LivF is the ATP-binding protein of a high-affinity branched-chain amino acid transport system in Pseudomonadota. The site studied here was a mostly helical surface, where acidic side chains lay among small hydrophobic patches, and the binder was a 126-residue nanobody.

Target sequence: MEQNELNNKILSIDNIYGGYGGVNILNGISLHVKNSEIVVIIGPNGSGKSTTMKSICGLVDINSGSIIFKGKEISNMRTDKITSFKIGYVPQENNIFSSLSVEENLEMGAYSEKKGKYNLKNSIERIYKIFPPLKDKQKQAAINLSGGQRQMVAIGRALMLDPDLLLLDEPTAGLSPKFTQLIFDKIVEINNLGVSILMVEQNAKEALSFADRAYVLVMGKNRFEDTGENLLNSEEIGKMFLGG

Starting nanobody: EVQLVESGGGLVQPGGSLRLSCAASGFTSILRYTIHWVRRAPGKGEELVARIRPRRGKTYYADSVKGRFTISADISKNTAYLQMNSLRVEDTAVYYCARSYFFVPGSTSLSNIDHWGQGTLVTVSS

Computed backbone of the complex, before any changes:
Amino acid sequence: MEQNELNNKILSIDNIYGGYGGVNILNGISLHVKNSEIVVIIGPNGSGKSTTMKSICGLVDINSGSIIFKGKEISNMRTDKITSFKIGYVPQENNIFSSLSVEENLEMGAYSEKKGKYNLKNSIERIYKIFPPLKDKQKQAAINLSGGQRQMVAIGRALMLDPDLLLLDEPTAGLSPKFTQLIFDKIVEINNLGVSILMVEQNAKEALSFADRAYVLVMGKNRFEDTGENLLNSEEIGKMFLGG
Amino acid sequence: EVQLVESGGGLVQPGGSLRLSCAASGFTSILRYTIHWVRRAPGKGEELVARIRPRRGKTYYADSVKGRFTISADISKNTAYLQMNSLRVEDTAVYYCARSYFFVPGSTSLSNIDHWGQGTLVTVSS
Repeated sequence: MEQNELNNKILSIDNIYGGYGGVNILNGISLHVKNSEIVVIIGPNGSGKSTTMKSICGLVDINSGSIIFKGKEISNMRTDKITSFKIGYVPQENNIFSSLSVEENLEMGAYSEKKGKYNLKNSIERIYKIFPPLKDKQKQAAINLSGGQRQMVAIGRALMLDPDLLLLDEPTAGLSPKFTQLIFDKIVEINNLGVSILMVEQNAKEALSFADRAYVLVMGKNRFEDTGENLLNSEEIGKMFLGG
Repeated sequence: EVQLVESGGGLVQPGGSLRLSCAASGFTSILRYTIHWVRRAPGKGEELVARIRPRRGKTYYADSVKGRFTISADISKNTAYLQMNSLRVEDTAVYYCARSYFFVPGSTSLSNIDHWGQGTLVTVSS
């Protein structure tokens, strides 16, 4: 039973401590993502949400604990080596090339792939099926897009190499309600195609509504963990994060 | 604009079958939402009949219809279905399709519904 559970996990973070310049921000964070799950991290600013995500990408010094991706230890692995893994990362800011067109941004997502031009075209068309508005704007410079359209480009770029795990850092931050709903719809659609997702979100109520599992972080530590539905129904969580 | 359009209602004899459809449009997909079938019989209030969350395949059925009705969804057609078998006179009602974006386990509350269809009449002849 437990061996089957371990084989079903795409990502396992076990009791990590770490941060920047010898200053810990992570003070014992544990979480896991199973294949084809959507896992959500919520919590106040400064709780370690984004730092946890960056640690997976090798952007954080990890003092102890482990990060295992598809059975391989990746803790403190160099960022350029981690980019060869099937991990897509969409940071909250600076996530597009503003002077490049939509199509050029997507092409940059496959830059590290061996240059097989036939695969690139098929991959771009796959992204346009997920985000049809981008096809209509494929030659438009990304600086001229709305914030919601820029977010579509950022997610699309991260999907170009067909990742097994997609990391999303506040993907709906600053978006209109209409685009927030659209982005959440697409995140669930992407997951339904078999992509595992770890997401940090401030829109806790809506993110929890479709999360398979969620983690509440406070002060660099786990505070609560449960299914998204159980956390939505929790009076304590409602008072802390959901306005009621 | 979000739209839910019911079809498949009509007149049927007791013991007969009908299949209701709820075609959704104006949003990407029913995948992350909960789709409800709610009925209103003459002189009565709203009764939750069945609901489905397509992403997880979770379903709920009212005790009055359990074993006779089956809710399903086809994501590729953005459509939910209610197969109604072994129909009884007391199943006569206007059947509404409705949407909510989250699902409270064990709850029959309708308070989280954000969109309703216009309804389709099902009459089981007496």

The nanobody's CDR1 loop lay along the target helix spanning Q181 to N192, CDR2 reached toward target N191, S209 and D212, and CDR3 met the surface around target E206, E229 and L232. Numbering is sequential along each chain and follows no antibody scheme. All structures and binding effects here were predicted by a model, and experiments might show otherwise. Each trial was made on the best design so far, called the baseline.

## Trial 1: Positions 33 and 104

Y33→R + V104→H replaced a CDR1 tyrosine that hydrogen-bonded to target D185 and a CDR3 valine that rested against target N233. Predicted binding was weaker, and the starting design remained the baseline. The variant could not be placed reliably on the target, so its contacts offered no explanation.

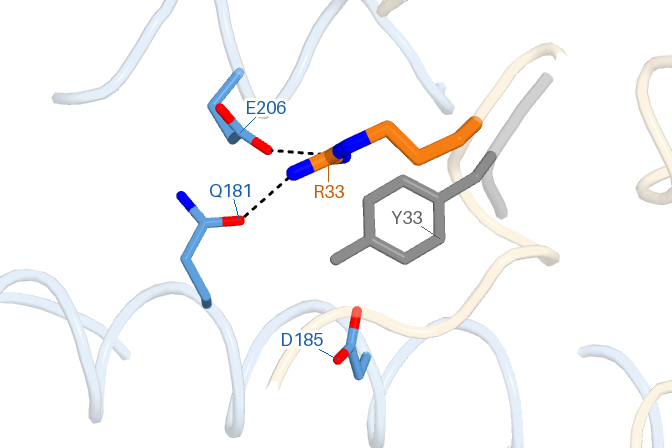
Y33→R is shown near target Q181, D185 and E206, with the old side chain in gray, the new one in orange and target residues in blue. Throughout, dashed lines are the polar contacts of just the one model drawn; the discussion ignores those that don't recur across predictions.

## Trial 2: Positions 103 and 105

F103→W + P105→R changed two CDR3 residues that lay against target E229. The modelled interaction was about the same, and neither replacement was kept. W103 only grazed target N233, while R105 hydrogen-bonded to target N230 and formed no salt bridge with E229. The new bond may simply have offset the lost packing.

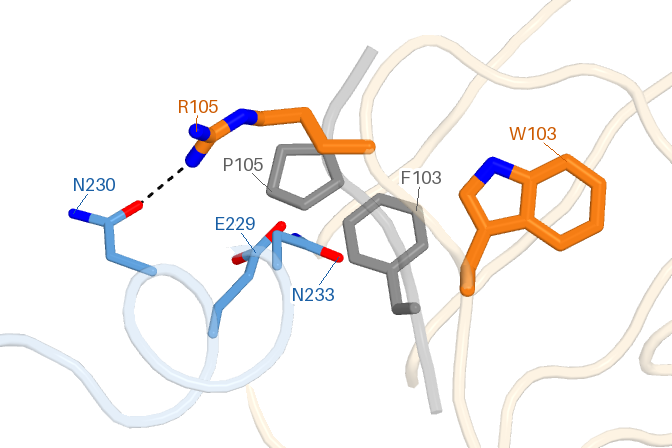
F103→W + P105→R is shown with target E229, N230 and N233.

## Trial 3: Positions 55 and 105

R55→H + P105→S altered CDR2 and CDR3. The arginine had touched target I38 and V188, hydrogen-bonded to N191 and the F210 backbone, and formed a salt bridge with D212. The proline had rested on target E229.

Predicted binding became much stronger, and this variant became the baseline. H55 kept the V188 and N191 contacts, and binder R56 gained a hydrogen bond to N191. S105 bonded to E229 through both backbone and side chain. Unlike proline, serine has a backbone NH and a hydroxyl to offer a carboxylate, which plausibly helped, although the effects of the two replacements could not be separated.

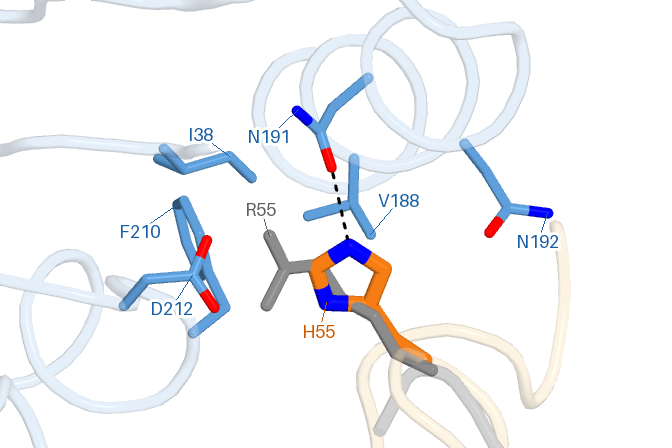
R55→H is shown among target I38, V188, N191, F210 and D212.

## Trial 4: Positions 101 and 103

In CDR3, Y101→L + F103→W replaced a tyrosine that touched and hydrogen-bonded to target Q181, and a phenylalanine that now only brushed target E229. The modelled interaction got stronger, and both replacements were carried forward. L101 settled against target E206, while W103 stayed in marginal contact with E229. Leucine may have fitted well against the nonpolar stem of E206, but it was not tested alone.

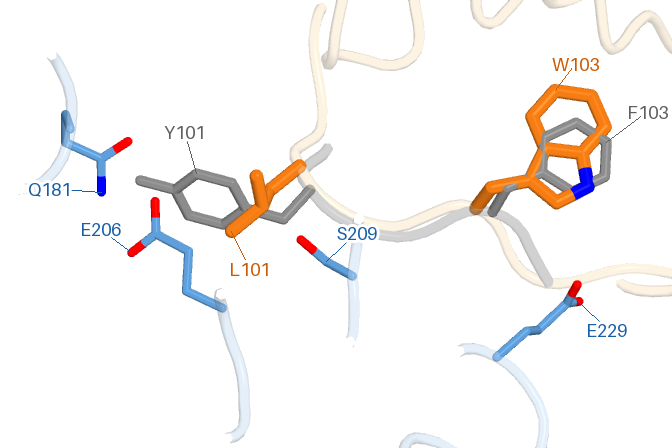
Y101→L + F103→W is shown with target Q181, E206, S209 and E229.

## Trial 5: Positions 32 and 105

R32→D + S105→D put aspartate into CDR1 and CDR3. R32 had lain across target F184, D185 and V188, hydrogen-bonded to the side chain and backbone of Q181, and formed salt bridges with D185 and E206. S105 had bonded to target E229.

Predicted binding was much weaker, and the variant was dropped. No dependable bound arrangement emerged. Both new carboxylates were introduced at positions facing acidic target residues, so charge repulsion was a likely cause.

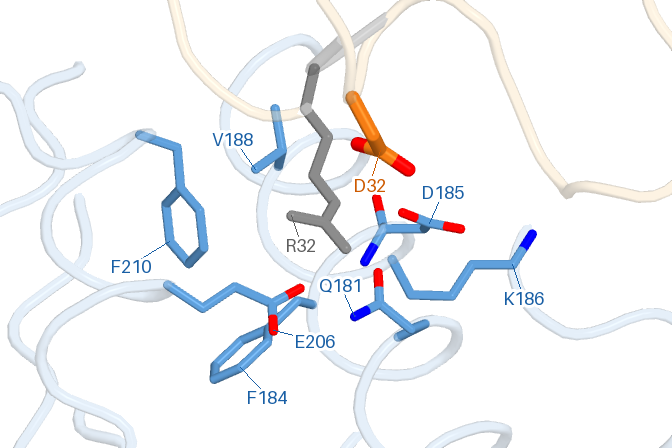
R32→D is overlaid on the baseline pose near target Q181, F184, D185, V188 and E206.

## Trial 6: Positions 53 and 55

Within CDR2, R53→S + H55→Y replaced an arginine bonded to the backbone of target S209 and a histidine that met target V188 and N191. The modelled interaction got much weaker, so the baseline stood. S53 made no lasting contact, whereas Y55 touched target I38 and V188 and still bonded to N191. Binder L31, Y33 and R56 lost contacts with target E189, D185 and S36, respectively. Serine was probably too short to reach S209, and the larger ring may have displaced its neighbors.

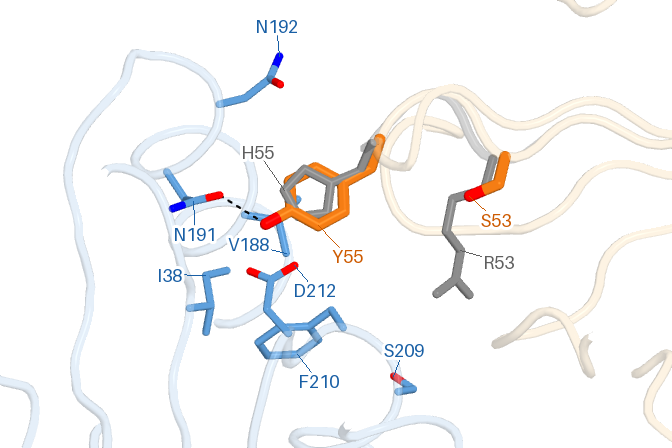
R53→S + H55→Y is shown with target I38, V188, N191 and S209.

## Trial 7: Positions 102 and 104

F102→Y + V104→I enlarged two CDR3 side chains. The phenylalanine had sat against target K205, S209 and L232, and the valine had skimmed E229 and N233. Predicted binding was essentially unchanged, and the baseline was retained. Y102 kept the same partners, and I104 made fuller contact with N233. The added hydroxyl found no hydrogen bond to the target, suggesting that the ring did the same job in either residue.

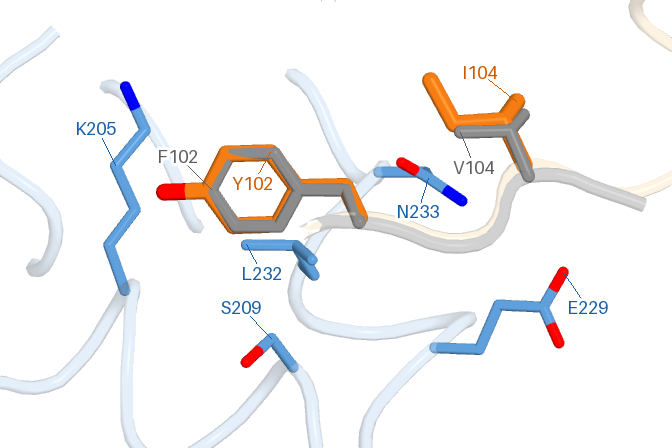
F102→Y + V104→I is shown beside target K205, S209, E229, L232 and N233.

## Trial 8: Positions 33 and 105

Y33→R + S105→A exchanged the tyrosine that touched and bonded to target D185, along with the serine bonded to target E229. The result was much weaker predicted binding, and the pair was discarded. The nanobody's position on the target became uncertain. Alanine lacks the hydroxyl that had engaged E229, and arginine at 33 had also been part of the weaker variant in trial 1, so either could have contributed.

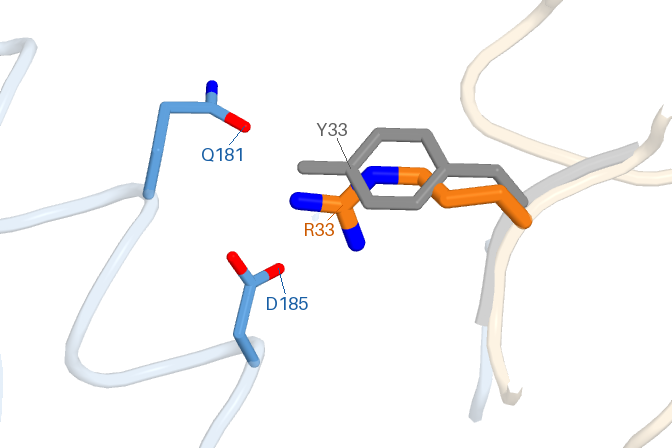
Y33→R is overlaid on the baseline pose beside target Q181 and D185.

## Trial 9: Positions 32 and 53

R32→V + R53→Y replaced the arginine linking target Q181, D185 and E206 and the arginine bonded to the target S209 backbone. The modelled interaction became much weaker, and neither change was kept. V32 touched D185 and V188 without polar bonds, and Y53 only grazed target V188 and F210. The nanobody shifted, gaining some packing elsewhere but separating binder T28 from D185 and binder L31 from V188. The new packing apparently could not make up for the lost bonds.

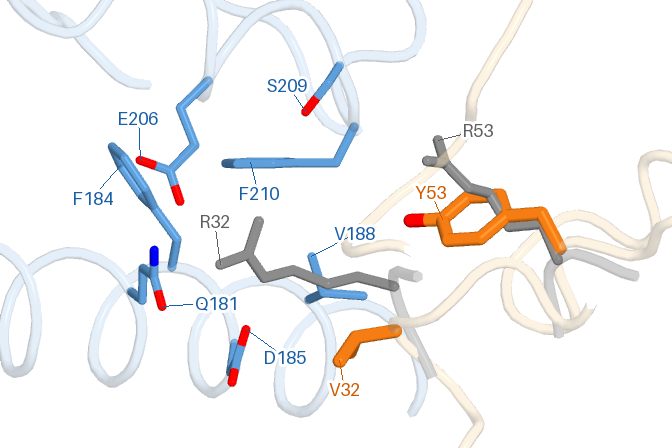
R32→V + R53→Y is shown with target Q181, D185, V188, E206, S209 and F210.

## Trial 10: Positions 28 and 104

T28→H + V104→T changed a CDR1 threonine that bonded to target D185 and lay against D185 and K186, and the valine at the fringe of target E229 and N233. Predicted binding was stronger, giving a new baseline.

H28 contacted target L182, D185 and K186 and hydrogen-bonded to K186 and E189, while T104 scarcely reached E229. Binder H55 gained contact with target N192, although binder Y33 lost its bond to D185 and binder K58 its salt bridge with E229. The imidazole ring's broader coverage of the helix was a plausible source of the gain, but a contribution from T104 could not be excluded.

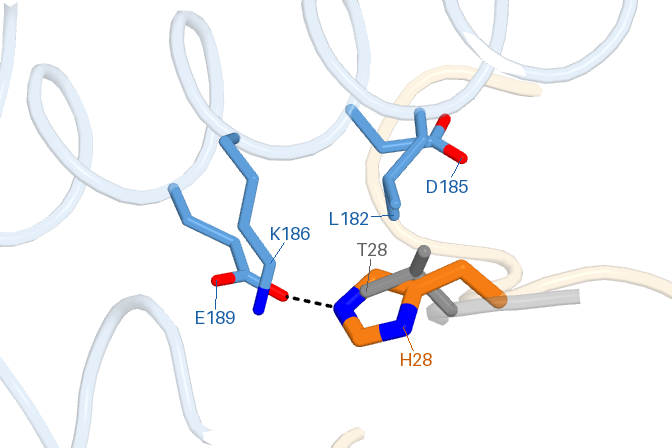
T28→H is shown with target L182, D185, K186 and E189.

## Trial 11: Positions 32 and 105

R32→V + S105→F put hydrophobic residues in place of the arginine paired with target D185 and E206 and the serine bonded to target E229. The modelled interaction got much weaker, leaving the baseline as it was. No reliable pose was found. Neither new side chain can hydrogen-bond to a carboxylate, which probably left both acidic regions poorly matched.

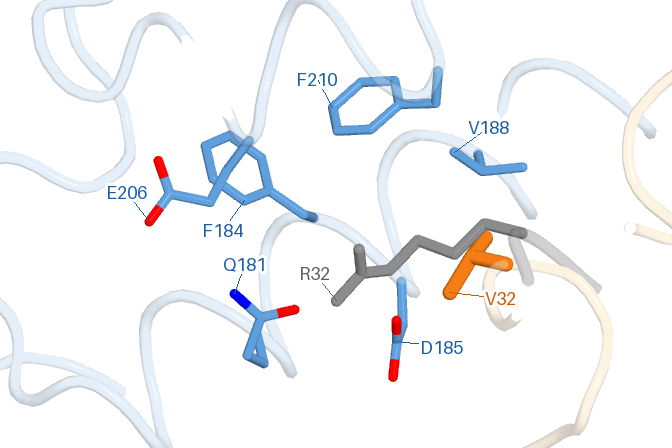
R32→V is shown near target Q181, F184, D185, V188 and E206.

## Trial 12: Positions 32 and 102

R32→A + F102→E replaced the same salt-bridging arginine and the phenylalanine resting on target S209 and L232. Predicted binding proved much weaker, and the variant was set aside. A32 reached only target V188 and E102 only L232, though binder Y33 gained packing against target Q181. The loss of the arginine's polar network and the placement of a charge against leucine were both likely costs.

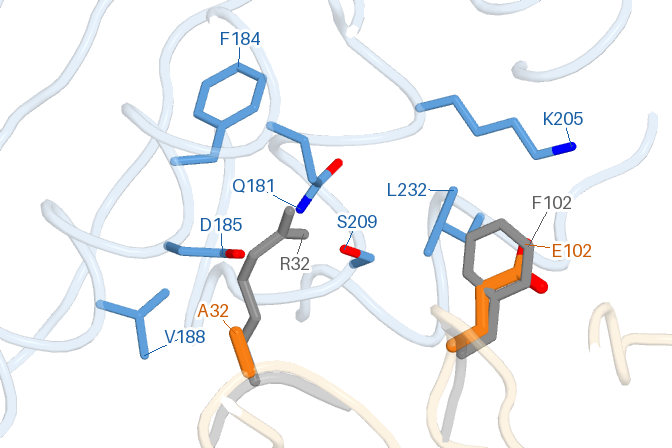
R32→A + F102→E is shown with target Q181, D185, V188, S209 and L232.

## Trial 13: Positions 28 and 33

H28→Q + Y33→K altered CDR1, where the histidine spanned target L182, D185, K186 and E189 and the tyrosine now bonded to target Q181. The baseline stayed, because the modelled interaction was much weaker. The variant had no trustworthy placement from which to read contacts. Exchanging two rings for flexible chains may have loosened the loop's fit to the helix.

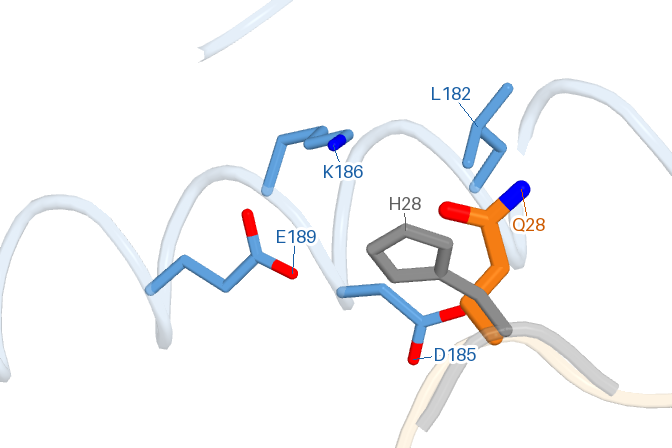
H28→Q is overlaid on the baseline pose with target L182, D185, K186 and E189.

## Trial 14: Positions 32 and 102

R32→I + F102→R removed the positive charge beside target D185 and E206 and introduced one where phenylalanine met target S209 and L232. Predicted binding was much weaker, and the pair was not retained. I32 lay against target F210, while R102 touched L232 and bonded to its backbone. CDR1 gained contacts with target Q181 and D185 but lost others with K186 and E189. This rearrangement seemed unable to replace the salt bridges of R32, though the missing aromatic ring may also have mattered.

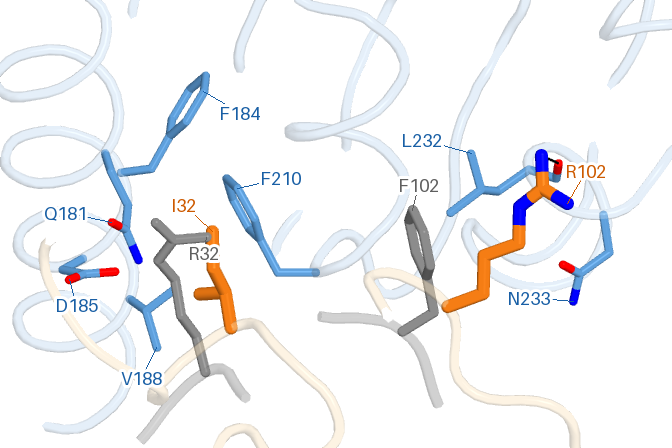
R32→I + F102→R is shown with target Q181, D185, F210 and L232.

## Trial 15: Positions 56 and 101

R56→E + L101→I changed a CDR2 arginine that formed a salt bridge with target D212 and bonded to target N191 and the target S36 backbone. The leucine had rested on target E206 and S209. The modelled interaction got much weaker, and the baseline held. The bound arrangement was left unresolved. Repulsion between E56 and D212 was a reasonable explanation, with the effect of isoleucine's different branching unknown.

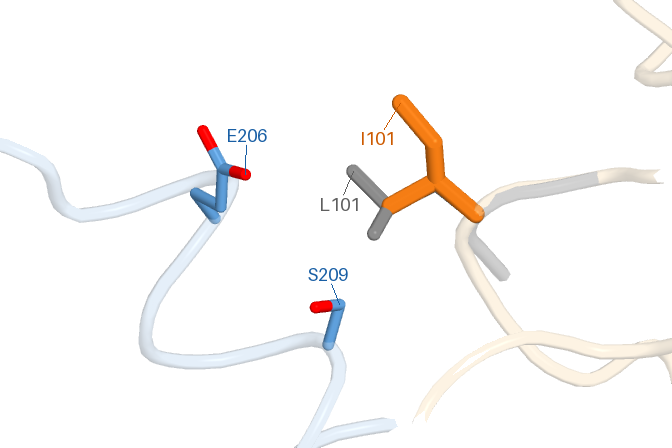
L101→I is overlaid on the baseline pose beside target E206 and S209.

## Trial 16: Positions 33 and 55

Y33→H + H55→M replaced the tyrosine bonded to target Q181 and the histidine that touched target V188 and N192 and bonded to N191. Predicted binding was weaker, so neither was adopted. H33 only brushed target D185, and M55 lay against target V188 and F210. The loss of hydrogen bonding from these positions to Q181 and N191 probably outweighed the methionine's packing.

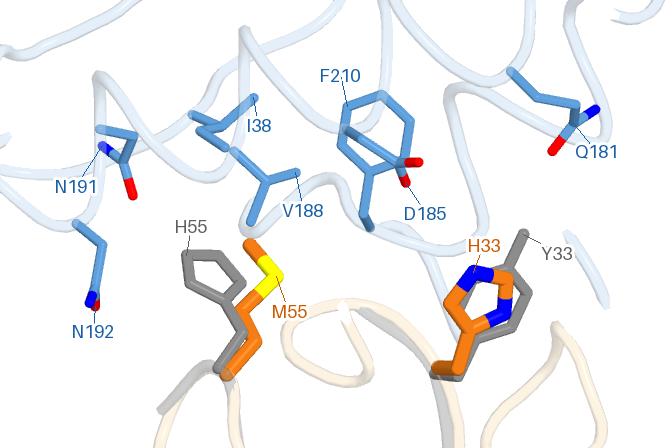
Y33→H + H55→M is shown with target Q181, D185, V188, N191 and F210.

## Trial 17: Positions 55 and 105

H55→R + S105→E restored the original arginine where histidine met target V188, N191 and N192, and replaced the serine bonded to target E229. The modelled interaction became much weaker, and the variant was dropped. R55 recovered all its starting contacts, including the salt bridge with target D212, but E105 hardly met E229. Lost hydrogen bonds and like charges at 105 were a likely cause, although, as in trial 3, the two positions changed together.

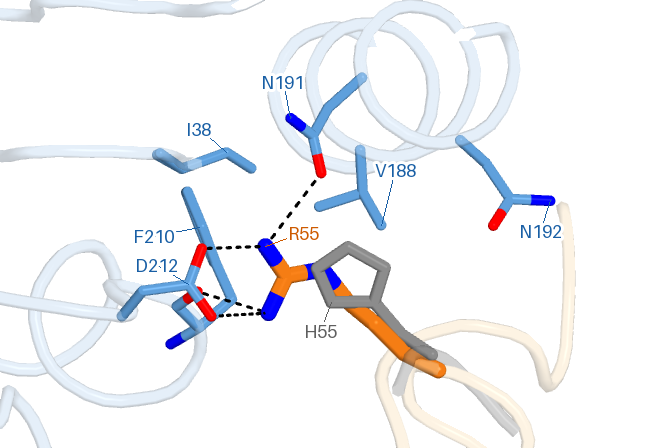
H55→R is shown among target I38, V188, N191, N192, F210 and D212.

## The resulting design

The best design came from trial 10 and carried T28→H + R55→H + Y101→L + F103→W + V104→T + P105→S. Its predicted binding was much stronger than that of the starting nanobody, and its interface was modelled with confidence.

Final nanobody: EVQLVESGGGLVQPGGSLRLSCAASGFHSILRYTIHWVRRAPGKGEELVARIRPHRGKTYYADSVKGRFTISADISKNTAYLQMNSLRVEDTAVYYCARSLFWTSGSTSLSNIDHWGQGTLVTVSS

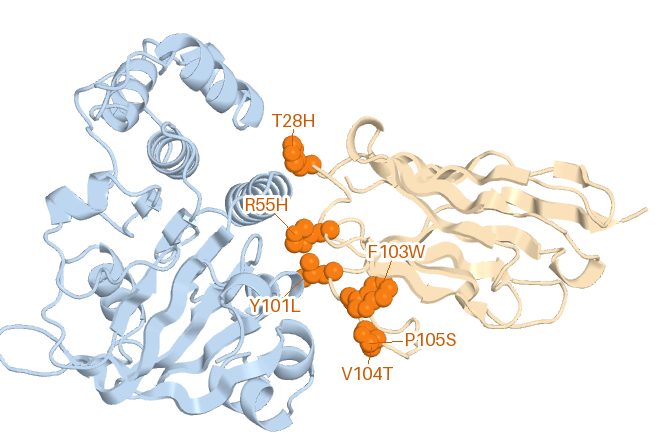
The whole final complex is shown with the target in pale blue, the binder in pale orange and the side chains that differ from the start as orange spheres.

## What the predictions favored

Because replacements were always paired, preferences at single positions remained inferences. In CDR1, the predictions favored arginine at 32, whose long chain lay over target F184 and V188 while its charged tip paired with D185 and E206. Every variant lacking it had much weaker predicted binding. Histidine at 28 and tyrosine at 33 supplied rings able to hydrogen-bond to the target helix, and binder L31, never varied, added hydrophobic contact.

In CDR2, the favored combination was arginine at 53 to reach the target S209 backbone, histidine at 55 to cover target V188 and bond to N191, and arginine at 56 opposite target D212. In CDR3, it was leucine at 101, an aromatic ring at 102 against target S209 and L232, and a small hydrogen-bond donor, serine, at 105 beside target E229. Binder positions 103 and 104 were peripheral and appeared more tolerant.

The predictions disfavored variants that put acidic residues at binder positions 32, 56, 102 or 105, or that removed the serine hydroxyl at 105. Extra positive charge was no general remedy for this acidic site, since variants with arginine or lysine at 33, or arginine at 102, also had weaker predicted binding. The favored binder placed positive charges where they could reach a carboxylate and surrounded them with close packing and neutral hydrogen-bonding groups.